# Side-chain replacements in a minibinder against CTP pyrophosphohydrolase

The target is CTP pyrophosphohydrolase from Actinomycetes.

Target sequence: MATPHVAAGALFVNHEGHVLLVRPTYKQHWDIPGGYVEPGESPRDACVREVREELGLDISVGPMLVVDWAPADNEGDKLLFIFDGGVLTIEQERAIRFLDGELAEWRHVDVDAMATHVPARLDRRIRAAVTARDQGHAAYAEHGVAVPRLVDR

Starting binder sequence: GRQSDPALASRVFALLGRMRRARRAARGDPELEAGVNAALLALRRSFPDPDDPLSSEDKSPAPDQELLEAHERAFEDVLYQ

Co-folded model of the target and the binder:
Amino acid sequence: MATPHVAAGALFVNHEGHVLLVRPTYKQHWDIPGGYVEPGESPRDACVREVREELGLDISVGPMLVVDWAPADNEGDKLLFIFDGGVLTIEQERAIRFLDGELAEWRHVDVDAMATHVPARLDRRIRAAVTARDQGHAAYAEHGVAVPRLVDR
Amino acid sequence: GRQSDPALASRVFALLGRMRRARRAARGDPELEAGVNAALLALRRSFPDPDDPLSSEDKSPAPDQELLEAHERAFEDVLYQ
């Protein structure tokens, strides 16, 4: 029986189409806001909780944009969800707080600069989420590579 | 590098979850909260996220049982001291 770990993150895109990334204090690469789903918690509820814990923001999230099957040799099976966080207001951006020392800063990053900030698999996953948001259809991906929709044939 | 060990990786995630829940429960006790948070950050530094670049896999990306048990003991010392 498959028993994957589940993670959930939020895609925030500003009016220029740039993606909100956060820089963890414990590693070199940036990430989107998010974390692992806890027992008894849905992926959407985990996403909302992580946004509250990591950014200090009490906001809801919209629909799922991507589910990604992305196991790793040192972690086993894993499913990662990305939910639409929408566009933060200027007031929400000013209210971002890093209370627990896990994150050092945040930045809006152009999709064209993403590869200099995040590992390749996360870059692909973020791009799949941006595409899904723009098209209005959730995507299924494997290692960040979206499976094409049959409906567009 | 080491072969993947999904059972050991699951133990790292379980310990991280315990630490996060303990940090939430320690709100209102600044000394306990700070101790739990320090233990959590130490665990995160020893076992970074699996989406790290391929070059980081040369740094023993697979969990080390002795290292994990040391983190667990340190965390429990924070809780019971």

All structures described here, and every gain, loss or lack of effect, are computed rather than measured.

## The binder loop and the arginines of helix 1

Trial 1 makes the replacement P61S in the binder's loop, and the score is about the same. The P61 backbone hydrogen bonds to target N74, whereas serine makes no lasting contact, suggesting that this bond contributes little. The starting design remains the running best.

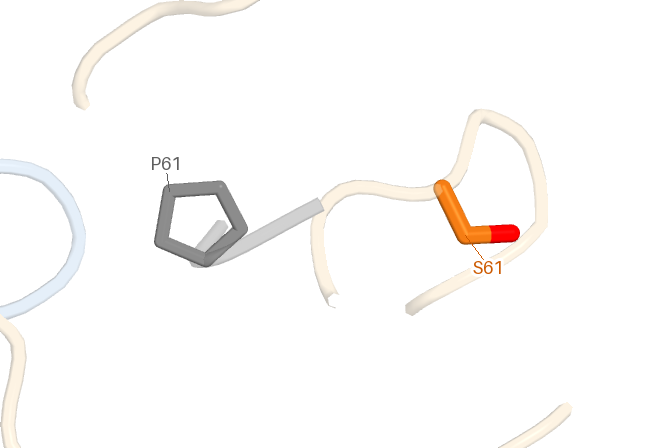
P61S is shown with the old binder laid onto the new pose, the old side chain gray and the new one orange; target residues are blue in close-ups, but none is near enough to appear here. In every panel, a dashed line is a polar contact in that particular model; only those that persist from model to model count as bonds in the text.

In trial 2, R20N in helix 1 leaves the score essentially unchanged. R20 forms salt bridges with target E50 and E102, while the shorter asparagine only grazes target E38. Arginine also lies near the positive target R49, so relief of that repulsion may offset the lost bridges.

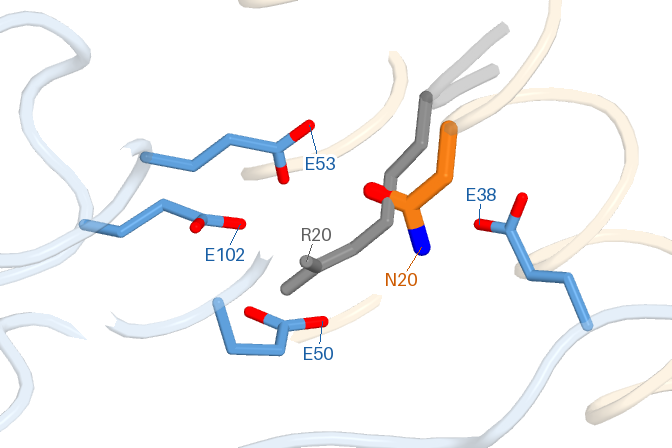
R20N is shown with target E38, E50, E53 and E102.

Trial 3 tests the neighboring R21L, which is neutral by the score. Arginine only brushes target E38 and P39, and leucine keeps a faint contact with E38, as befits a position at the margin of the interface.

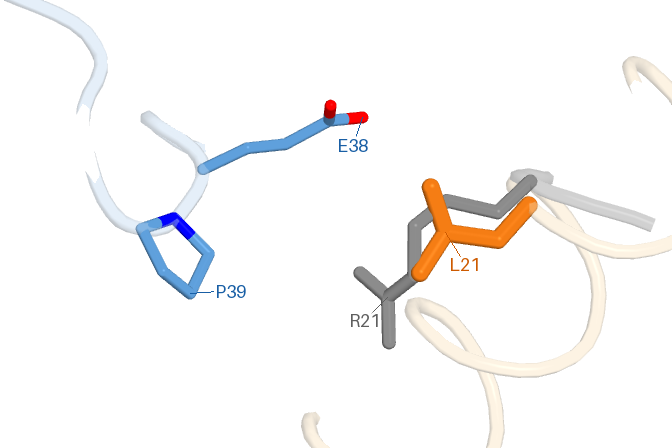
R21L is shown beside target E38 and P39.

With R23Y in trial 4, the modelled interface deteriorates sharply. In helix 1, R23 rests against target D100 and forms salt bridges with both D100 and E102. The variant cannot be placed reliably on the target, so its contacts are unknown. A likely cause is that uncharged tyrosine cannot complement this acidic loop.

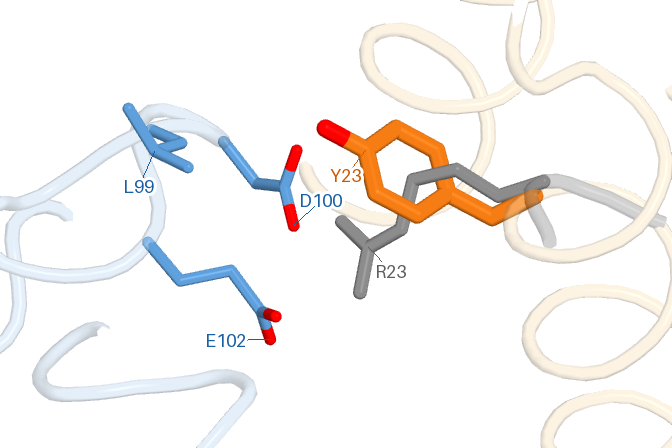
R23Y is shown laid onto the earlier design's pose, with target L99, D100 and E102.

Trial 5 introduces D52S in the binder's loop and is far superior by the score. Aspartate makes only glancing contact with target K27 and P119, whereas serine lies against K27 and hydrogen bonds to it. The pose shifts, bringing binder F13, P53 and L54 against target K78, G35 and I32, respectively. Binder D49 loses both its salt bridge to target K27 and its unfavorable proximity to target D31. A small, neutral side chain may let this acidic binder loop settle more closely into the site. D52S is carried forward.

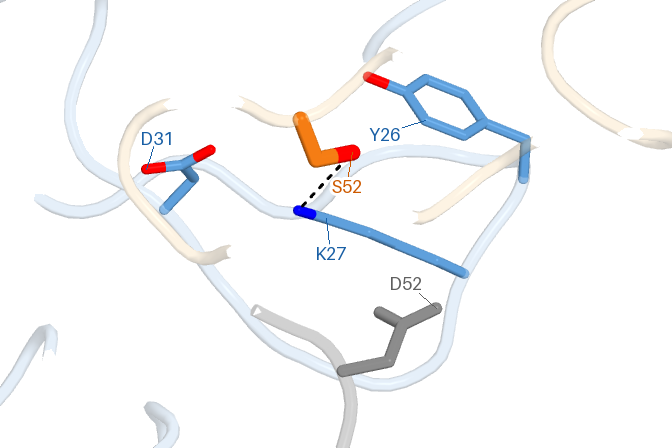
D52S is shown with the old binder laid onto the new pose, beside target Y26, K27 and D31.

## The target-facing surfaces of the helices

Trial 6 places D5Y at the start of helix 1 and scores level with the running best. Tyrosine turns a marginal contact with target N74 into packing, and binder S52 gains a hydrogen bond to target Y26. These additions bring no clear benefit, and the replacement is not kept.

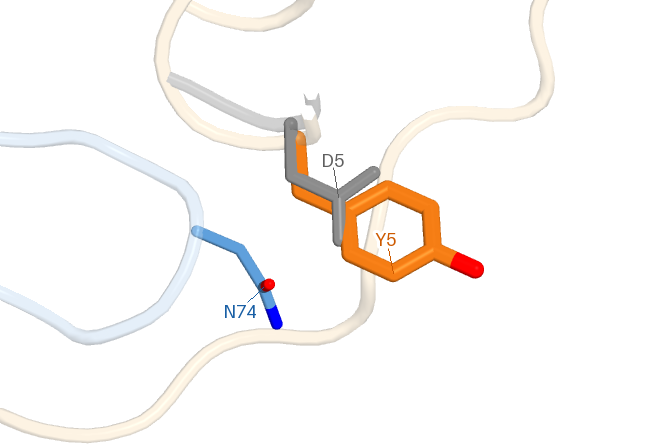
D5Y is shown next to target N74.

The helix 1 replacement L16Y, in trial 7, is far inferior by the score. Neither side chain contacts the target consistently, so direct contacts do not explain the result. Elsewhere, the links from binder S10, F13 and R20 to target H5, K78 and E102, respectively, disappear, although the binder's loop gains polar contacts with target K78 and D73. The larger ring may disturb the seating of helix 1.

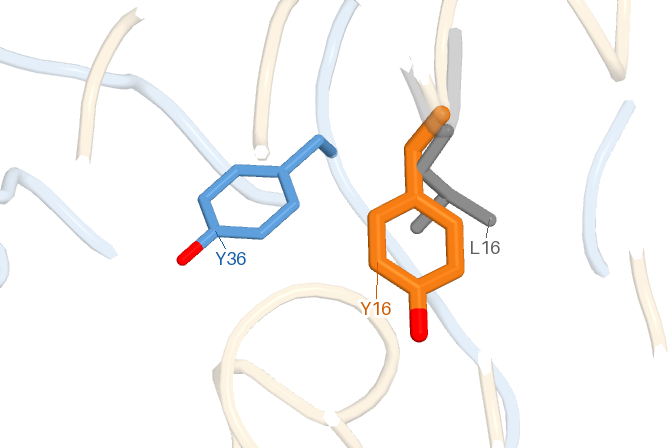
L16Y is shown with target Y36.

Trial 8 makes N37R in helix 2, and the modelled interface deteriorates greatly. Both residues lie against target D100, but only asparagine hydrogen bonds to its backbone. Binder P53 also loses its packing with target G35. Although a positive charge might seem suited to this acidic region, the reach and geometry of the short amide appear to matter more.

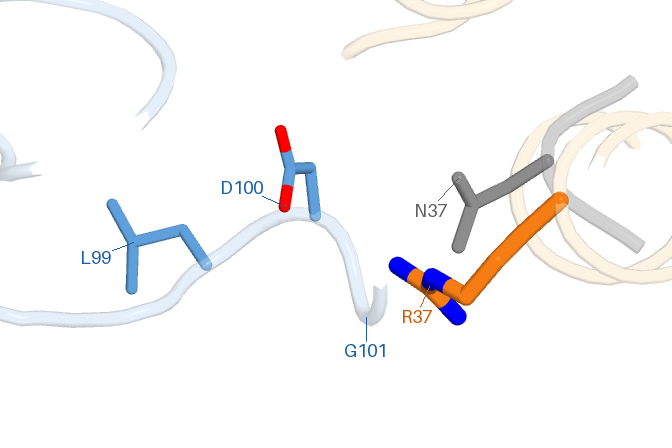
N37R is shown with target L99, D100 and G101.

In trial 9, P6Y near the start of helix 1 is inferior to the running best by the score. Proline only skims target N74 and G76. Tyrosine presses against G76, but the pose shifts, and binder F13, P53 and L54 lose the packing that arrived with D52S. The ring seems to make its local contact at the expense of the wider fit.

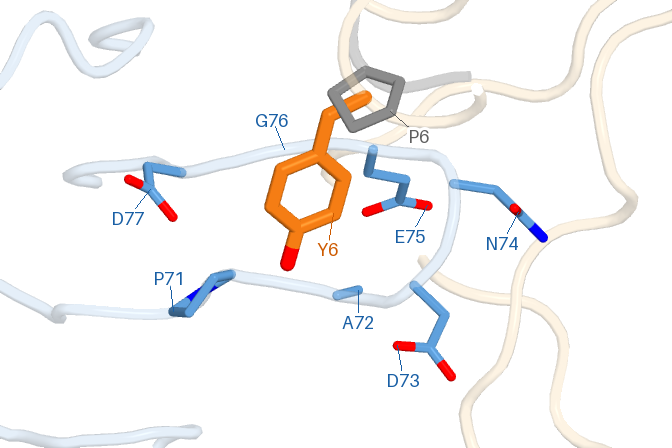
P6Y is shown against the target segment from P71 to D77.

Trial 10 tests D5P, and the modelled interface improves. Proline packs against target N74, which aspartate scarcely reaches. Binder P6 joins that contact and P48 meets target Y26, while binder S56 loses a hydrogen bond to target R121. Tyrosine at position 5 also removes the charge and contacts N74 without benefit, so the advantage may lie in proline's rigidity, which suits the first turn of a helix. D5P joins the running best.

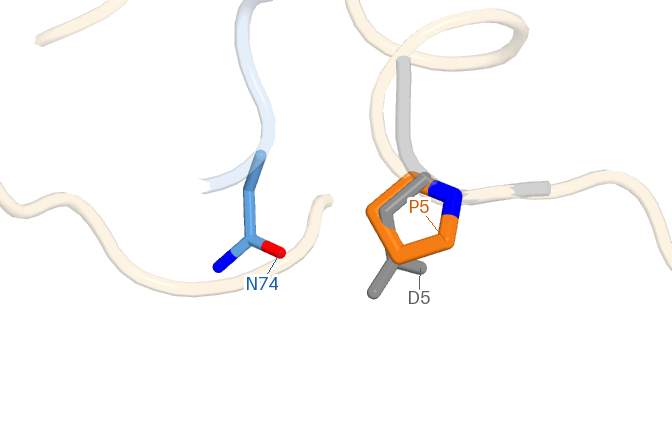
D5P is shown next to target N74.

F13I in helix 1, the replacement in trial 11, is superior by the score. Isoleucine preserves the packing with target H5 and Y36 but gives up phenylalanine's contact with target E75. Binder P50 now lies against E75, though binder D49 also comes near that like charge, and binder R45 takes over from P48 at target Y26. The smaller hydrophobic side chain may leave more room for the two proteins' loops to meet. F13I is retained.

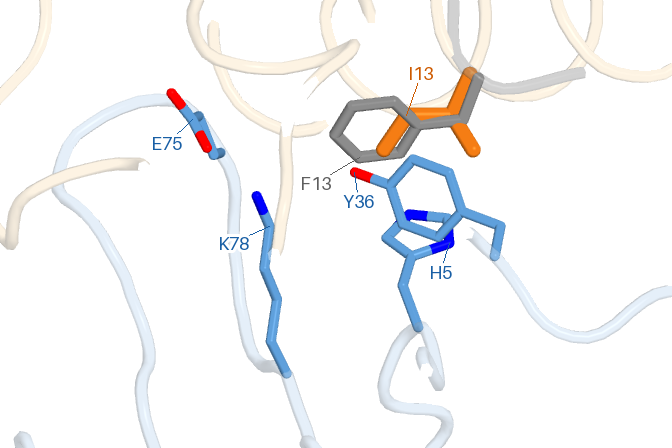
F13I is shown among target H5, Y36, E75 and K78.

## The binder loop and the target's acidic patches

Trial 12 lengthens a loop side chain with D58E, with no appreciable effect on the score. Both residues make the same backbone-to-backbone hydrogen bond with target D73, and glutamate also reaches target H143. A contact made through the main chain plausibly tolerates such a conservative change. The running best keeps D58.

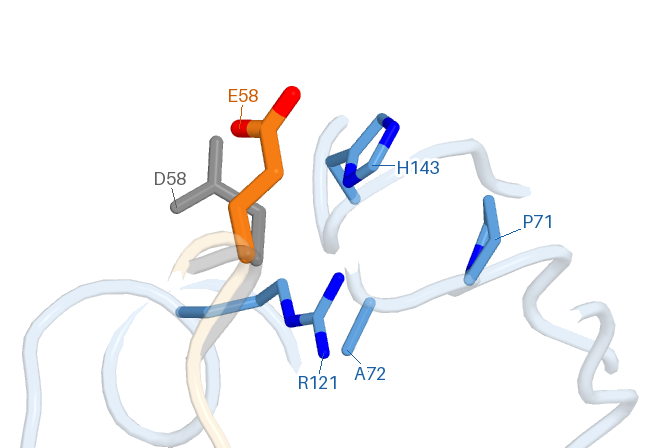
D58E is shown with target P71, A72, R121 and H143.

With L54H in trial 13, the modelled interface deteriorates. This loop leucine nestles among target A8, I32, G34 and L80. Histidine retains the backbone hydrogen bond to target R125 but packs only against I32, and binder E57 loses its bond to the target A120 backbone. The polar imidazole is probably a poor match for this largely nonpolar pocket.

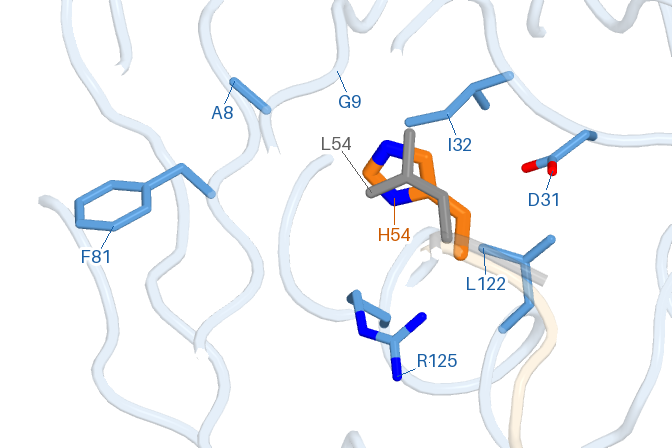
L54H is shown with target A8, G9, D31, I32, F81, L122 and R125.

Trial 14 combines L40A in helix 2 with D49S and E57Q in the loop, and scores on a par with the running best. Alanine gives up most of leucine's contact with target E102. Serine hydrogen bonds to target E75, where aspartate faced a like charge. Glutamine stays against target P119 but loses glutamate's hydrogen bonds to target A120 and R121, while binder D58 gains a salt bridge to R121. Gains and losses may cancel, but the individual effects cannot be separated, and none of the three is kept.

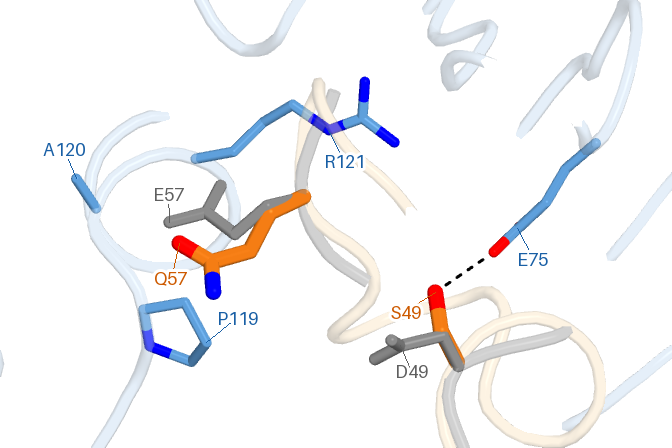
E57Q and D49S are shown with target E75, P119, A120 and R121.

Trial 15 brings together R20K in helix 1, E33Y in helix 2 and D51T in the loop, and the modelled interface improves. Lysine keeps the salt bridges to target E50 and E53, loses the one to E102 and remains near target R49. Tyrosine replaces a negative charge beside target D100 with packing and a hydrogen bond to that residue. Threonine, like aspartate before it, touches the target only lightly. Elsewhere, binder L16, L54 and S56 gain contacts with target Y36, G9 and K78, respectively. Relief of repulsion at D100 is a plausible contribution, but no variant isolates it. All three replacements enter the running best.

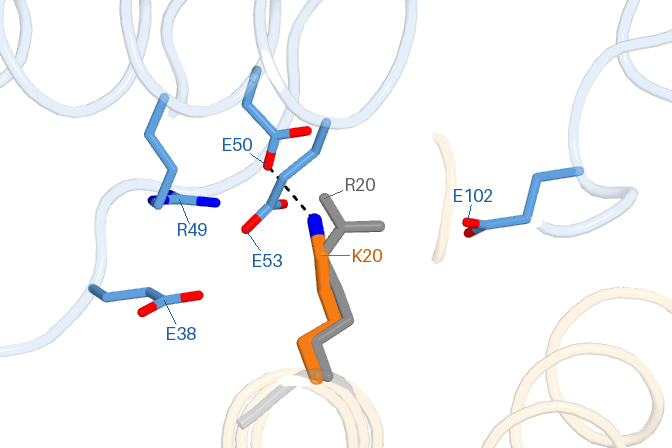
R20K is shown with target E38, R49, E50, E53 and E102.

The loop replacements D49A, P53R and E57R, made together in trial 16, are inferior by the score. Alanine removes the like charge near target E75. R53 forms a salt bridge with target E54 and hydrogen bonds to the target G34 backbone, but lacks proline's packing with target A7 and Y36. R57 loses glutamate's side-chain hydrogen bonds to the backbone of target A120 and R121. Lost loop rigidity or the charge reversal near R121 could outweigh the new polar contacts, though no single replacement can be blamed.

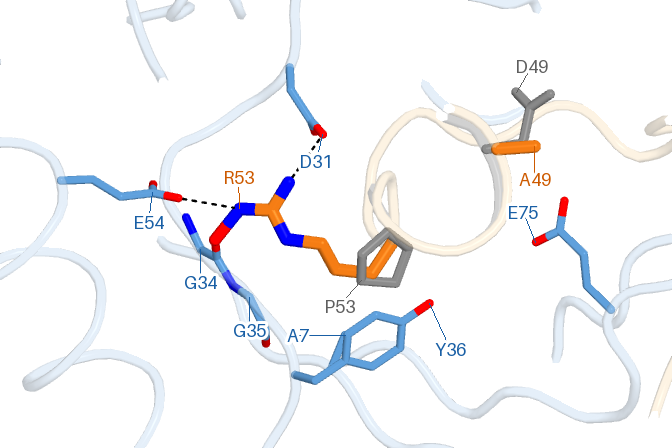
P53R and D49A are shown with target A7, D31, G34, G35, Y36, E54 and E75.

In trial 17, P6V in helix 1 accompanies P50V and L54F in the loop, and the score holds steady. V6 sits more firmly than proline against target N74 and G76, while V50 preserves the contacts with target Y36 and E75. F54 keeps leucine's partners and extends its packing to target A7, F81, I82 and R125. Meanwhile, binder L16 parts from target Y36 and binder K20 loses its bridge to target E53. The pocket appears to accept a larger nonpolar group, but the combination offers no net gain and is not kept.

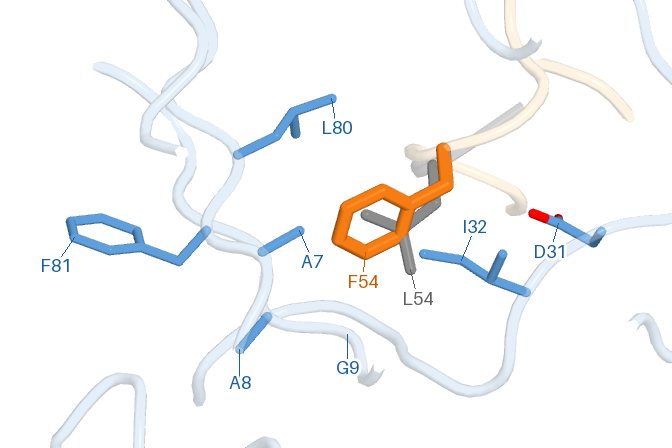
L54F is shown among target A7, A8, G9, D31, I32, L80 and F81.

Trial 18 shortens a loop side chain with K59A and is comparable to the running best by the score. Lysine's salt bridge with target D73 disappears, as does the hydrogen bond from binder S56 to target K78, and alanine finds no stable partner. The bridge seems dispensable, as ion pairs competing with water often are. The running best is unchanged.

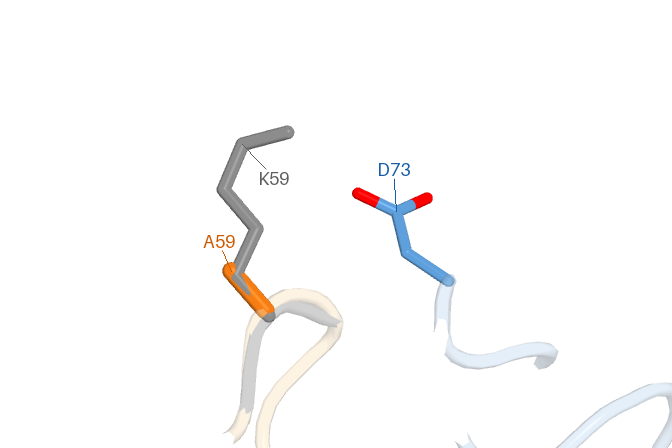
K59A is shown beside target D73.

Trial 19 makes R23K in helix 1, leaving the score much as it was. Lysine loses arginine's packing against target D100 but maintains the salt bridges to D100 and E102. Set against the large deterioration with tyrosine, this suggests that positive charge is the main requirement here. R23 stays in the running best.

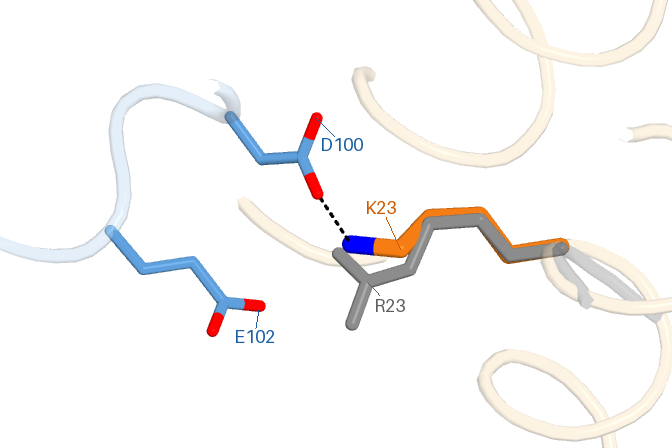
R23K is shown with target D100 and E102.

## The whole interface

The overall best design is that of trial 15, carrying D5P, F13I, R20K, E33Y, D51T and D52S. It is far superior to the starting design by the score, and its interface is predicted with confidence.

Best binder sequence: GRQSPPALASRVIALLGRMKRARRAARGDPELYAGVNAALLALRRSFPDPTSPLSSEDKSPAPDQELLEAHERAFEDVLYQ

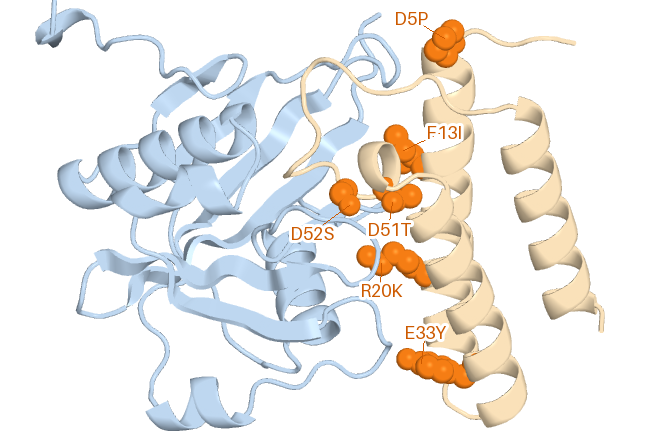
The whole complex is shown with the target pale blue, the binder pale orange and the side chains that differ from the start as orange spheres.

At the target's acidic D100–E102 loop, the predictions favor arginine or lysine at binder position 23 and an asparagine at 37 that can bond to the D100 backbone. A neutral hydrogen-bonding residue such as tyrosine also appears to suit position 33, although the evidence comes from a combined trial. The salt bridges from binder positions 20 and 59 seem to matter much less.

Along helix 1, the favored residues are proline at 5, against target N74, and a compact hydrophobic side chain such as isoleucine at 13, against target H5 and Y36. In the binder's loop, they are a small, neutral serine at 52, beside target Y26 and K27, and a nonpolar residue at 54 for the pocket around target A8, I32 and L80. Binder P53 and E57 are reasonable to retain, though neither is tested alone.

The predictions argue against tyrosine at binder positions 6, 16 and 23, arginine at 37, aspartate at 52 and histidine at 54. Overall, they favor side chains that let the helices and loop sit against the target together over bulky ones that add a local contact but disturb that fit.